# Questions and answers on a nanobody against a dirigent protein from Chenggangzhangella methanolivorans

Target, a dirigent protein (possibly one domain of it): MMGAVVNVDGSLDRGTAGASSFLIGGITGNYEIGFDRDVSHCYYSVSISNGPGYFAFTQERFGNPNAVFVGTHRMSGTSTVATNVKFRLIVFCPAS

Starting nanobody, numbered straight along the chain: QVKLQESGGGLVQPGGSLRLSCASSVPISSFDVMGWYRQAPGKQRELVAGINSDGKTNYADSVKGRFTISRDDAKNTVFLQMNSLTTEDTAVYYCNAGKLKGFWLLDYWGQGTQVTVSS

The two are predicted to dock like this:
């Protein structure tokens, strides 16, 4: 099992060995979290360190199979706005 | 159709320099982010450097102070200046460009250019 805690600026607060993190091109709410292995077929779970009104979602990082994409947003009326928030990511890769 | 073409790779001695170029078939101003990744034999692809549309940059810790990413919108080209090269920098270097589409970053990749650092 692998994991990371990622700060609002994309820096890694803490993580399992080999974890890395950054804001993709400095774009608000768009993060890449890398690991020491291919995680493209693993299960992802993300939670926000902020209170209600914020949320996150995950996807495989297109073109980088050892990374996870995390998008972070807040509610703004009936829509959402990308926003930087601290989050926690867990990655579970089942045995073969 | 978006096409990215890398150039400038080759063989270089340790301590040497190379400049990689990534030419785009469309204006690079249309991308939200561009960057360089690399993949060494037997290793996973990793970020090297990124640059966004407003010129902000980010670098992998292993290359900070040695590599510089830049863009020339008039030439539709992104560059990677690589100085003080070591054998650990040997890899295929890939150009990447991304556009935001809704919640997702839609990516484009070049075919890669080989950089070999060997005495």

All structures and binding effects described here are computed predictions; nothing has been measured.

## Aspartate 32 to serine, with aspartate 107 to isoleucine

Q: The starting nanobody is the first baseline. What happens when Asp32 in CDR1 becomes serine and Asp107 in CDR3 becomes isoleucine?

A: Computed binding goes down, so the baseline stays. Neither residue can be placed reliably against the target, before or after. Both substitutions remove a negative charge, and Ile107 is also greasy; losing charge may be the cost, but the pair doesn't show which position matters.

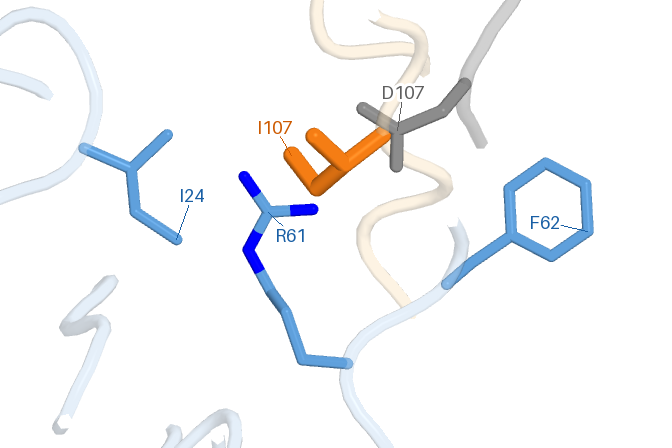
Aspartate 107 to isoleucine, with the old side chain in gray, the new one in orange and the target's Ile24, Arg61 and Phe62 in blue. The close-ups each come from a single predicted structure, whose polar contacts are dashed; the discussion ignores those that don't recur across predictions.

## Aspartate 107 to glutamate

Q: What if Asp107 keeps its negative charge but gains length, as glutamate?

A: Computed binding goes down here too, and the baseline is unchanged. The contacts at this position remain unresolved. Since glutamate carries the same charge on a longer side chain, the likely inference is that size matters here as well as charge.

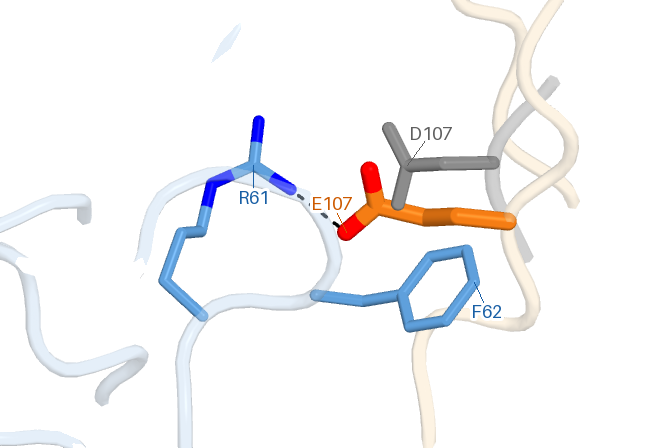
Aspartate 107 to glutamate, near the target's Arg61 and Phe62.

## Valine 33 to proline

Q: Val33 sits in CDR1. How does proline do in its place?

A: The baseline holds, because computed binding goes down with proline. No dependable contacts are available for either version. Both side chains are nonpolar, so polarity is an unlikely cause; the different shape of proline may be one.

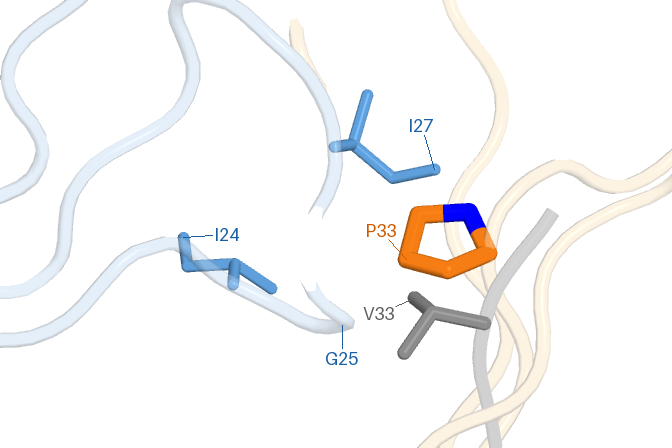
Valine 33 to proline, near the target's Ile24, Gly25 and Ile27.

## Phenylalanine 103 to methionine, with tryptophan 104 to glutamine

Q: Two neighboring aromatic residues in CDR3 change together: Phe103 to methionine and Trp104 to glutamine. What follows?

A: Computed binding goes down, and the baseline is kept. The model doesn't settle what either position touches. The step removes two aromatic rings at once, which may explain the drop, though it can't say which ring counts.

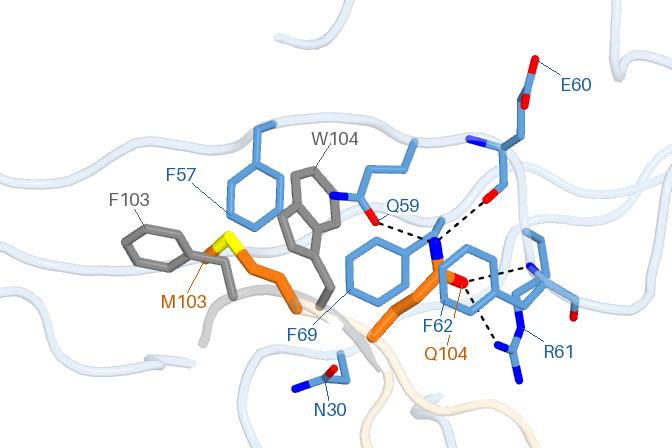
Phenylalanine 103 to methionine and tryptophan 104 to glutamine, near target residues including Phe57, Gln59, Arg61 and Phe69.

## Phenylalanine 103 to tyrosine

Q: Here Phe103 changes alone, to tyrosine, which keeps the ring and adds a hydroxyl. Does that matter?

A: Computed binding stays about level, so the substitution is not carried forward. The contacts are still uncertain, but the result fits the idea that an aromatic ring is what this position needs, with the hydroxyl neither helping nor hurting much.

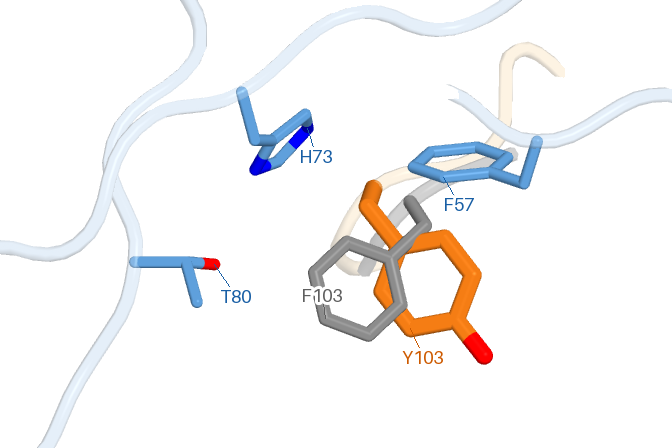
Phenylalanine 103 to tyrosine, near the target's Phe57, His73 and Thr80.

## Leucine 105 to isoleucine

Q: What does swapping Leu105 in CDR3 for isoleucine do?

A: Very little: computed binding is about the same, and the baseline keeps its leucine. Without a reliable placement, the simplest inference is that the two side chains are interchangeable because they match in size and greasiness.

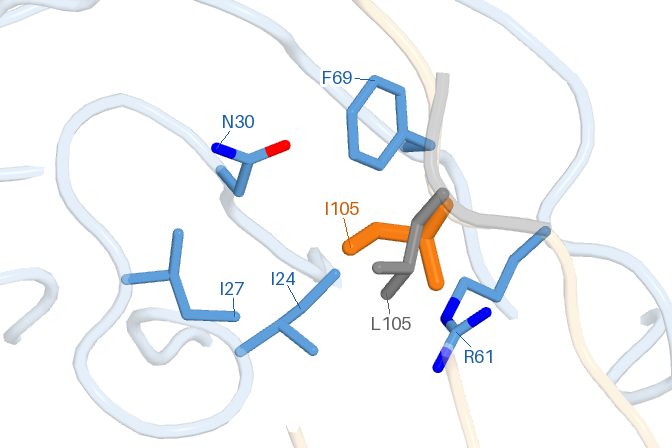
Leucine 105 to isoleucine, near the target's Ile24, Ile27, Asn30, Arg61 and Phe69.

## Asparagine 52 to serine, with asparagine 96 to lysine

Q: Asn52 in CDR2 becomes serine while Asn96, at the start of CDR3, becomes lysine. How does the design fare?

A: Computed binding goes down, and both asparagines stay in the baseline. Serine is shorter and lacks the amide; lysine brings a positive charge. Either change could be responsible, and the unresolved contacts don't separate them.

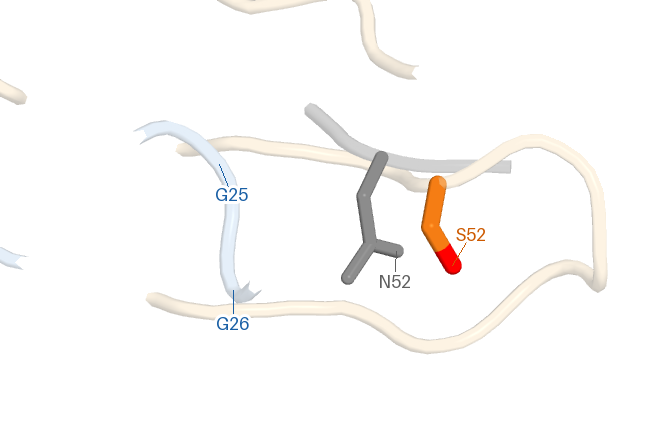
Asparagine 52 to serine, near the target's Gly25 and Gly26.

## Phenylalanine 103 to threonine

Q: Back at position 103, what does a small, polar threonine do in place of phenylalanine?

A: It sends computed binding down, leaving the baseline as it was. The pose is too uncertain to list contacts, but threonine gives up both the ring and much of the bulk, a plausible reason for the loss given that tyrosine holds level.

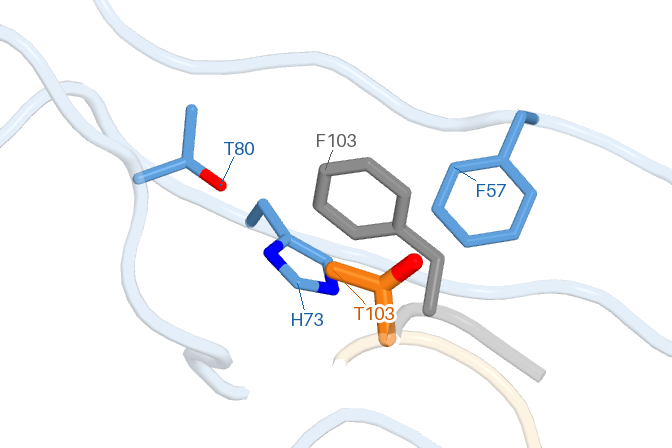
Phenylalanine 103 to threonine, near the target's Phe57, His73 and Thr80.

## Phenylalanine 103 to glutamine, with tryptophan 104 to lysine

Q: What if Phe103 becomes glutamine and Trp104 becomes lysine?

A: Computed binding goes down, so neither substitution is kept. Two aromatic side chains give way to polar ones, one of them charged. Loss of greasy aromatic surface is a reasonable inference, but the contacts are undefined and the shares of the two positions unknown.

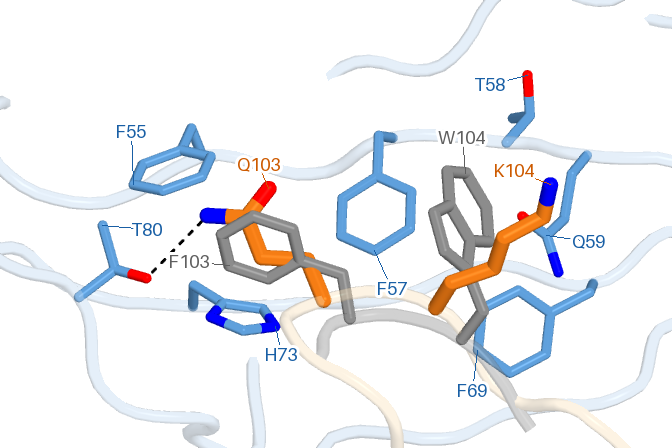
Phenylalanine 103 to glutamine and tryptophan 104 to lysine, near target residues including Phe55, Phe57, Gln59 and His73.

## Asparagine 58 to glutamine, with leucine 100 to isoleucine

Q: Asn58 in CDR2 becomes glutamine, and Leu100 in CDR3 becomes isoleucine. What changes?

A: Computed binding goes up by a large margin, and this design becomes the new baseline. Contacts that were unresolved before can now be described: the Gln58 side chain hydrogen-bonds to the backbone of the target's Leu23 and Gly25 and rests against Gly25, while Ile100 lightly touches Ile27 and Asn30. Glutamine carries asparagine's amide on a longer side chain, so extra reach may help, but the two substitutions are not tested apart.

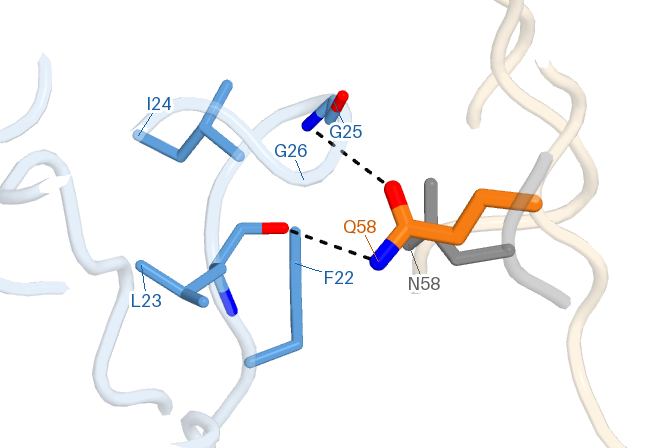
Asparagine 58 to glutamine, near the target's Phe22, Leu23, Ile24, Gly25 and Gly26.

## Glycine 98 to valine

Q: Gly98 in CDR3 has no steady contact with the target in the new baseline. What does valine do there?

A: Computed binding goes up by a large margin again, and Val98 joins the baseline. The valine itself only grazes the target's Arg61. More changes around it: Ile100 now packs against Asn30, and Leu105 packs against Arg61 and gains a backbone hydrogen bond to Gln59. In exchange, Tyr37 loses its hydrogen bond to Arg61, and Trp104 loses its packing on Phe57 and Gln59. The benefit therefore seems indirect, through neighboring CDR3 residues.

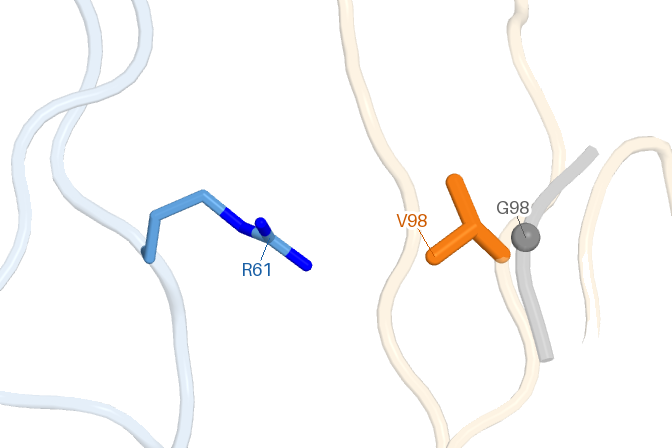
Glycine 98 to valine, near the target's Arg61.

## Valine 33 to tyrosine, with isoleucine 100 to phenylalanine

Q: Val33 packs on the target's Ile24, Gly25 and Ile27, and Ile100 on Ile27 and Asn30. Can larger aromatics, tyrosine 33 and phenylalanine 100, replace them?

A: Computed binding goes down, and the baseline stands. Tyr33 loses Ile27, whereas Phe100 adds Ile24 and Phe69. Tyr37 and Asn96 gain hydrogen bonds to Arg61, and Asp107 gains one to the backbone of Phe62. These contacts don't explain the drop; extra bulk fitting poorly is only a possibility.

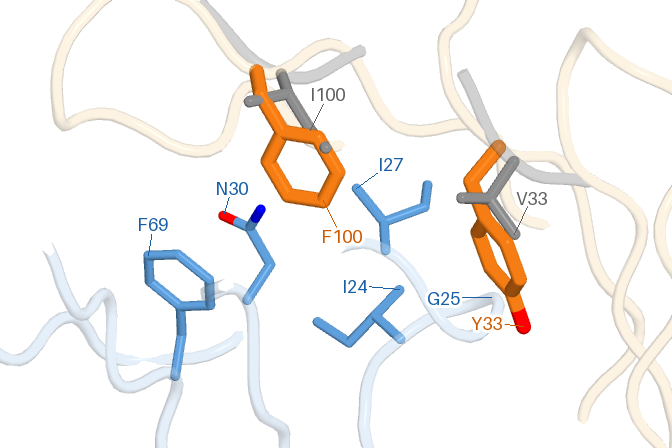
Valine 33 to tyrosine and isoleucine 100 to phenylalanine, near the target's Ile24, Gly25, Ile27, Asn30 and Phe69.

## Isoleucine 100 to methionine, with phenylalanine 103 to valine

Q: Phe103 packs on the target's Phe55, Phe57 and His73. What if it becomes valine while Ile100 becomes methionine?

A: This takes computed binding down, and the baseline is retained. Met100 keeps Ile27 but loses Asn30; Val103 keeps Phe57 and His73 but loses Phe55. A new hydrogen bond from Tyr37 to Arg61 doesn't make up for it. Valine's smaller, ringless side chain may weaken the aromatic cluster, though methionine may share the blame.

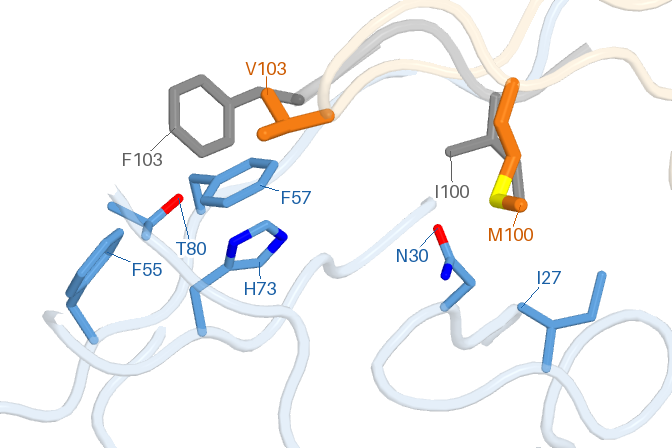
Isoleucine 100 to methionine and phenylalanine 103 to valine, near target residues including Ile27, Asn30, Phe55, Phe57 and His73.

## Phenylalanine 103 to tyrosine, with leucine 105 to alanine

Q: Tyrosine returns at position 103, now with Leu105 cut back to alanine. What is the effect?

A: Computed binding goes down sharply, and the baseline doesn't move. Tyr103 loses Phe55 but gains a hydrogen bond to Thr80. Ala105 keeps only Phe69, losing Arg61 and the backbone hydrogen bond to Gln59, while Trp104 picks up packing on Gln59. Alanine's small size is a likely contributor, but the step doesn't isolate it.

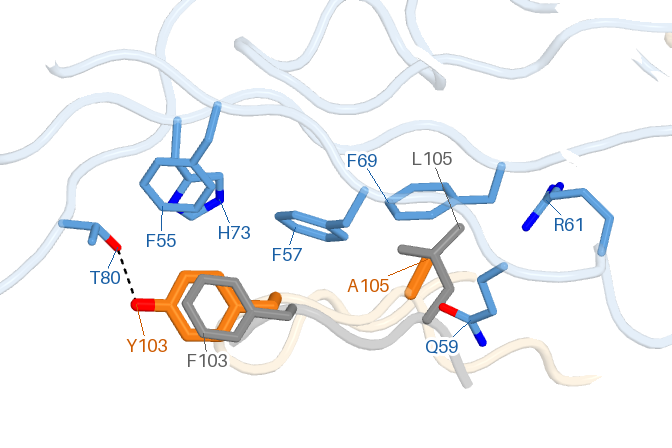
Phenylalanine 103 to tyrosine and leucine 105 to alanine, near target residues including Phe55, Phe57, Gln59, Arg61 and Thr80.

## Leucine 105 to phenylalanine

Q: If Leu105 grows instead of shrinking, to phenylalanine, what happens?

A: A large fall: computed binding goes down sharply, and Leu105 remains in the baseline. Phe105 still packs on Arg61 and Phe69 and adds Ile24, and Tyr37 gains a hydrogen bond to Arg61. What disappears is the backbone hydrogen bond to Gln59. The bulkier ring may be incompatible with that bond.

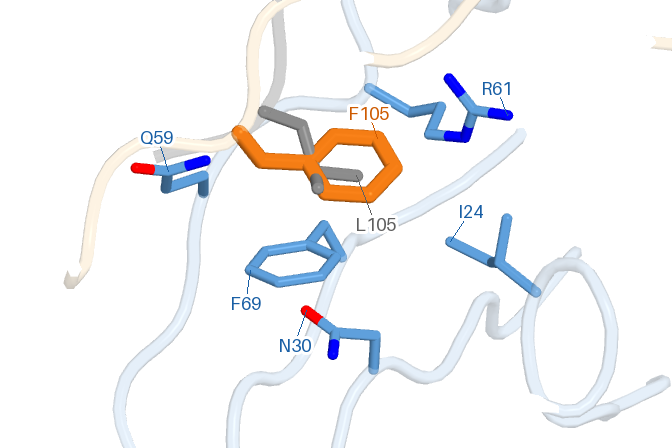
Leucine 105 to phenylalanine, near the target's Ile24, Asn30, Gln59, Arg61 and Phe69.

## Aspartate 32 to tyrosine, with phenylalanine 103 to tyrosine

Q: Asp32 only grazes the target's Ile27. What if it becomes tyrosine, together with tyrosine at 103?

A: Computed binding goes down sharply, so the baseline is kept. Tyr32 does pack on Ile27, Tyr37 hydrogen-bonds to Arg61 and Trp104 packs on Gln59. Against that, Val33 loses Ile24 and Tyr103 loses Phe55. These modest exchanges don't account for so large a fall, and the pair leaves its source open.

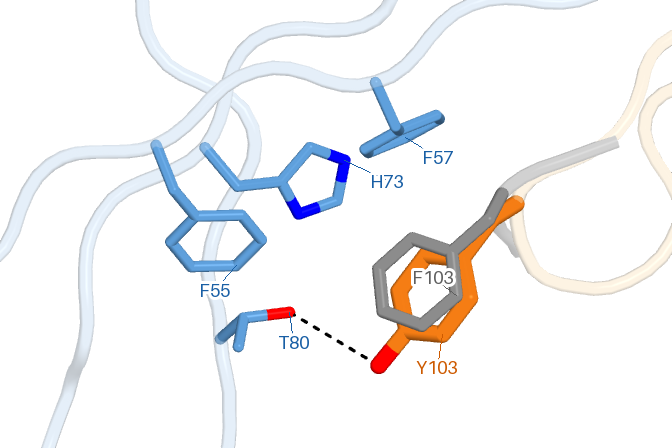
Phenylalanine 103 to tyrosine, near the target's Phe55, Phe57, His73 and Thr80.

## Tryptophan 104 to leucine

Q: Trp104 has only a light contact with the target's Gln59 in the baseline. Is its large ring needed?

A: Apparently not: computed binding is about unchanged with leucine, and the baseline keeps its tryptophan. Leu104 touches Gln59 just as lightly, and Tyr37 gains a hydrogen bond to Arg61. With so little contact to lose, a smaller greasy side chain seems to serve equally well.

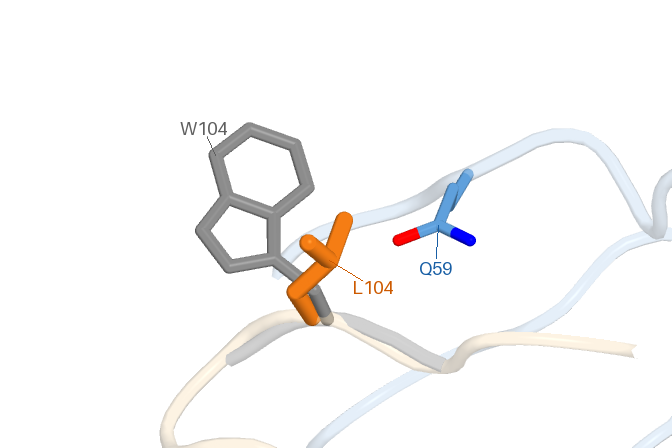
Tryptophan 104 to leucine, near the target's Gln59.

## Aspartate 32 to asparagine, with aspartate 107 to methionine

Q: Asp107 forms a salt bridge with the target's Arg61 and packs on Phe62. What if it becomes methionine while Asp32 becomes asparagine?

A: Computed binding goes down sharply, and the baseline is unchanged. Neither new residue has a dependable contact, so the salt bridge and Asp32's light touch on Ile27 both go. Uncharged methionine can't pair with Arg61, a likely reason for much of the loss, although asparagine 32 may add to it.

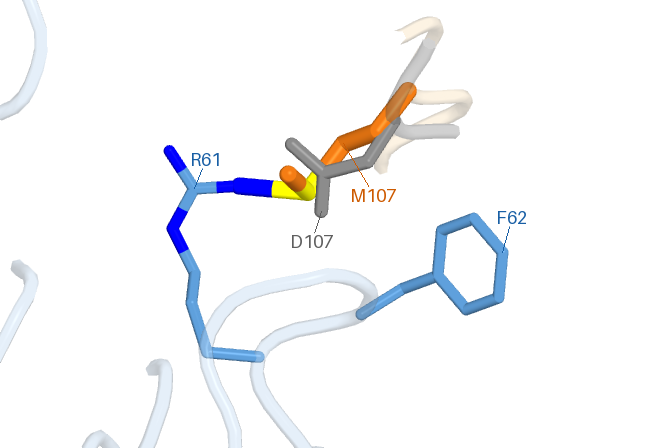
Aspartate 107 to methionine, near the target's Arg61 and Phe62.

## The final design

The best design overall is the last baseline, carrying glutamine 58, isoleucine 100 and valine 98. Its computed binding is far above the start's, and its modelled interface is moderately confident.

Final nanobody: QVKLQESGGGLVQPGGSLRLSCASSVPISSFDVMGWYRQAPGKQRELVAGINSDGKTQYADSVKGRFTISRDDAKNTVFLQMNSLTTEDTAVYYCNAVKIKGFWLLDYWGQGTQVTVSS

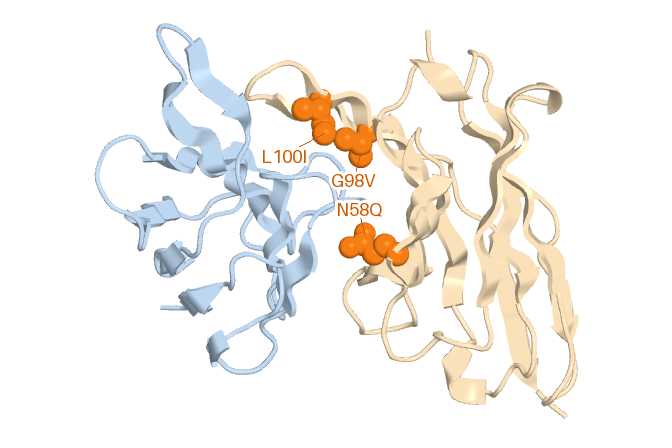
The whole final complex, with the target in pale blue, the nanobody in pale orange and the side chains that differ from the start as orange spheres.

## What this target wants from a binder

The predictions favor a greasy CDR3 with one well-placed negative charge. Position 103 favors an aromatic ring against Phe55, Phe57 and His73: tyrosine alone holds level, threonine alone does worse, and the other replacements fail only in company. Position 105 favors leucine or isoleucine; phenylalanine is too much, and alanine looks too little, though it is tested only in a pair. Position 107 favors aspartate, facing Arg61 and Phe62, over even glutamate.

Around the target's Ile24 to Asn30, the predictions favor compact, greasy side chains at 33 and 100, and glutamine at 58 reaching the backbone of Leu23 and Gly25. Proline at 33 is best avoided; the evidence against larger side chains at 33 and 100 comes only from pairs. Valine at 98 helps, apparently through its neighbors. Asn52, whose side chain hydrogen-bonds to the backbone of Gly25, is worth keeping, as is Asp32, though neither is tested alone. Position 104 tolerates leucine; polar replacements there are doubtful.

The framework contributes too: Tyr37 bonds to Glu32, Gln44 and Arg45 reach the backbone of Asp36 and Gly63, Leu47 packs on Phe22, and Trp109 meets Phe62, Gly63 and Asn64. None of these is varied, so their importance is inferred from contacts alone. New contacts are no guarantee either: several steps gain them while computed binding goes down.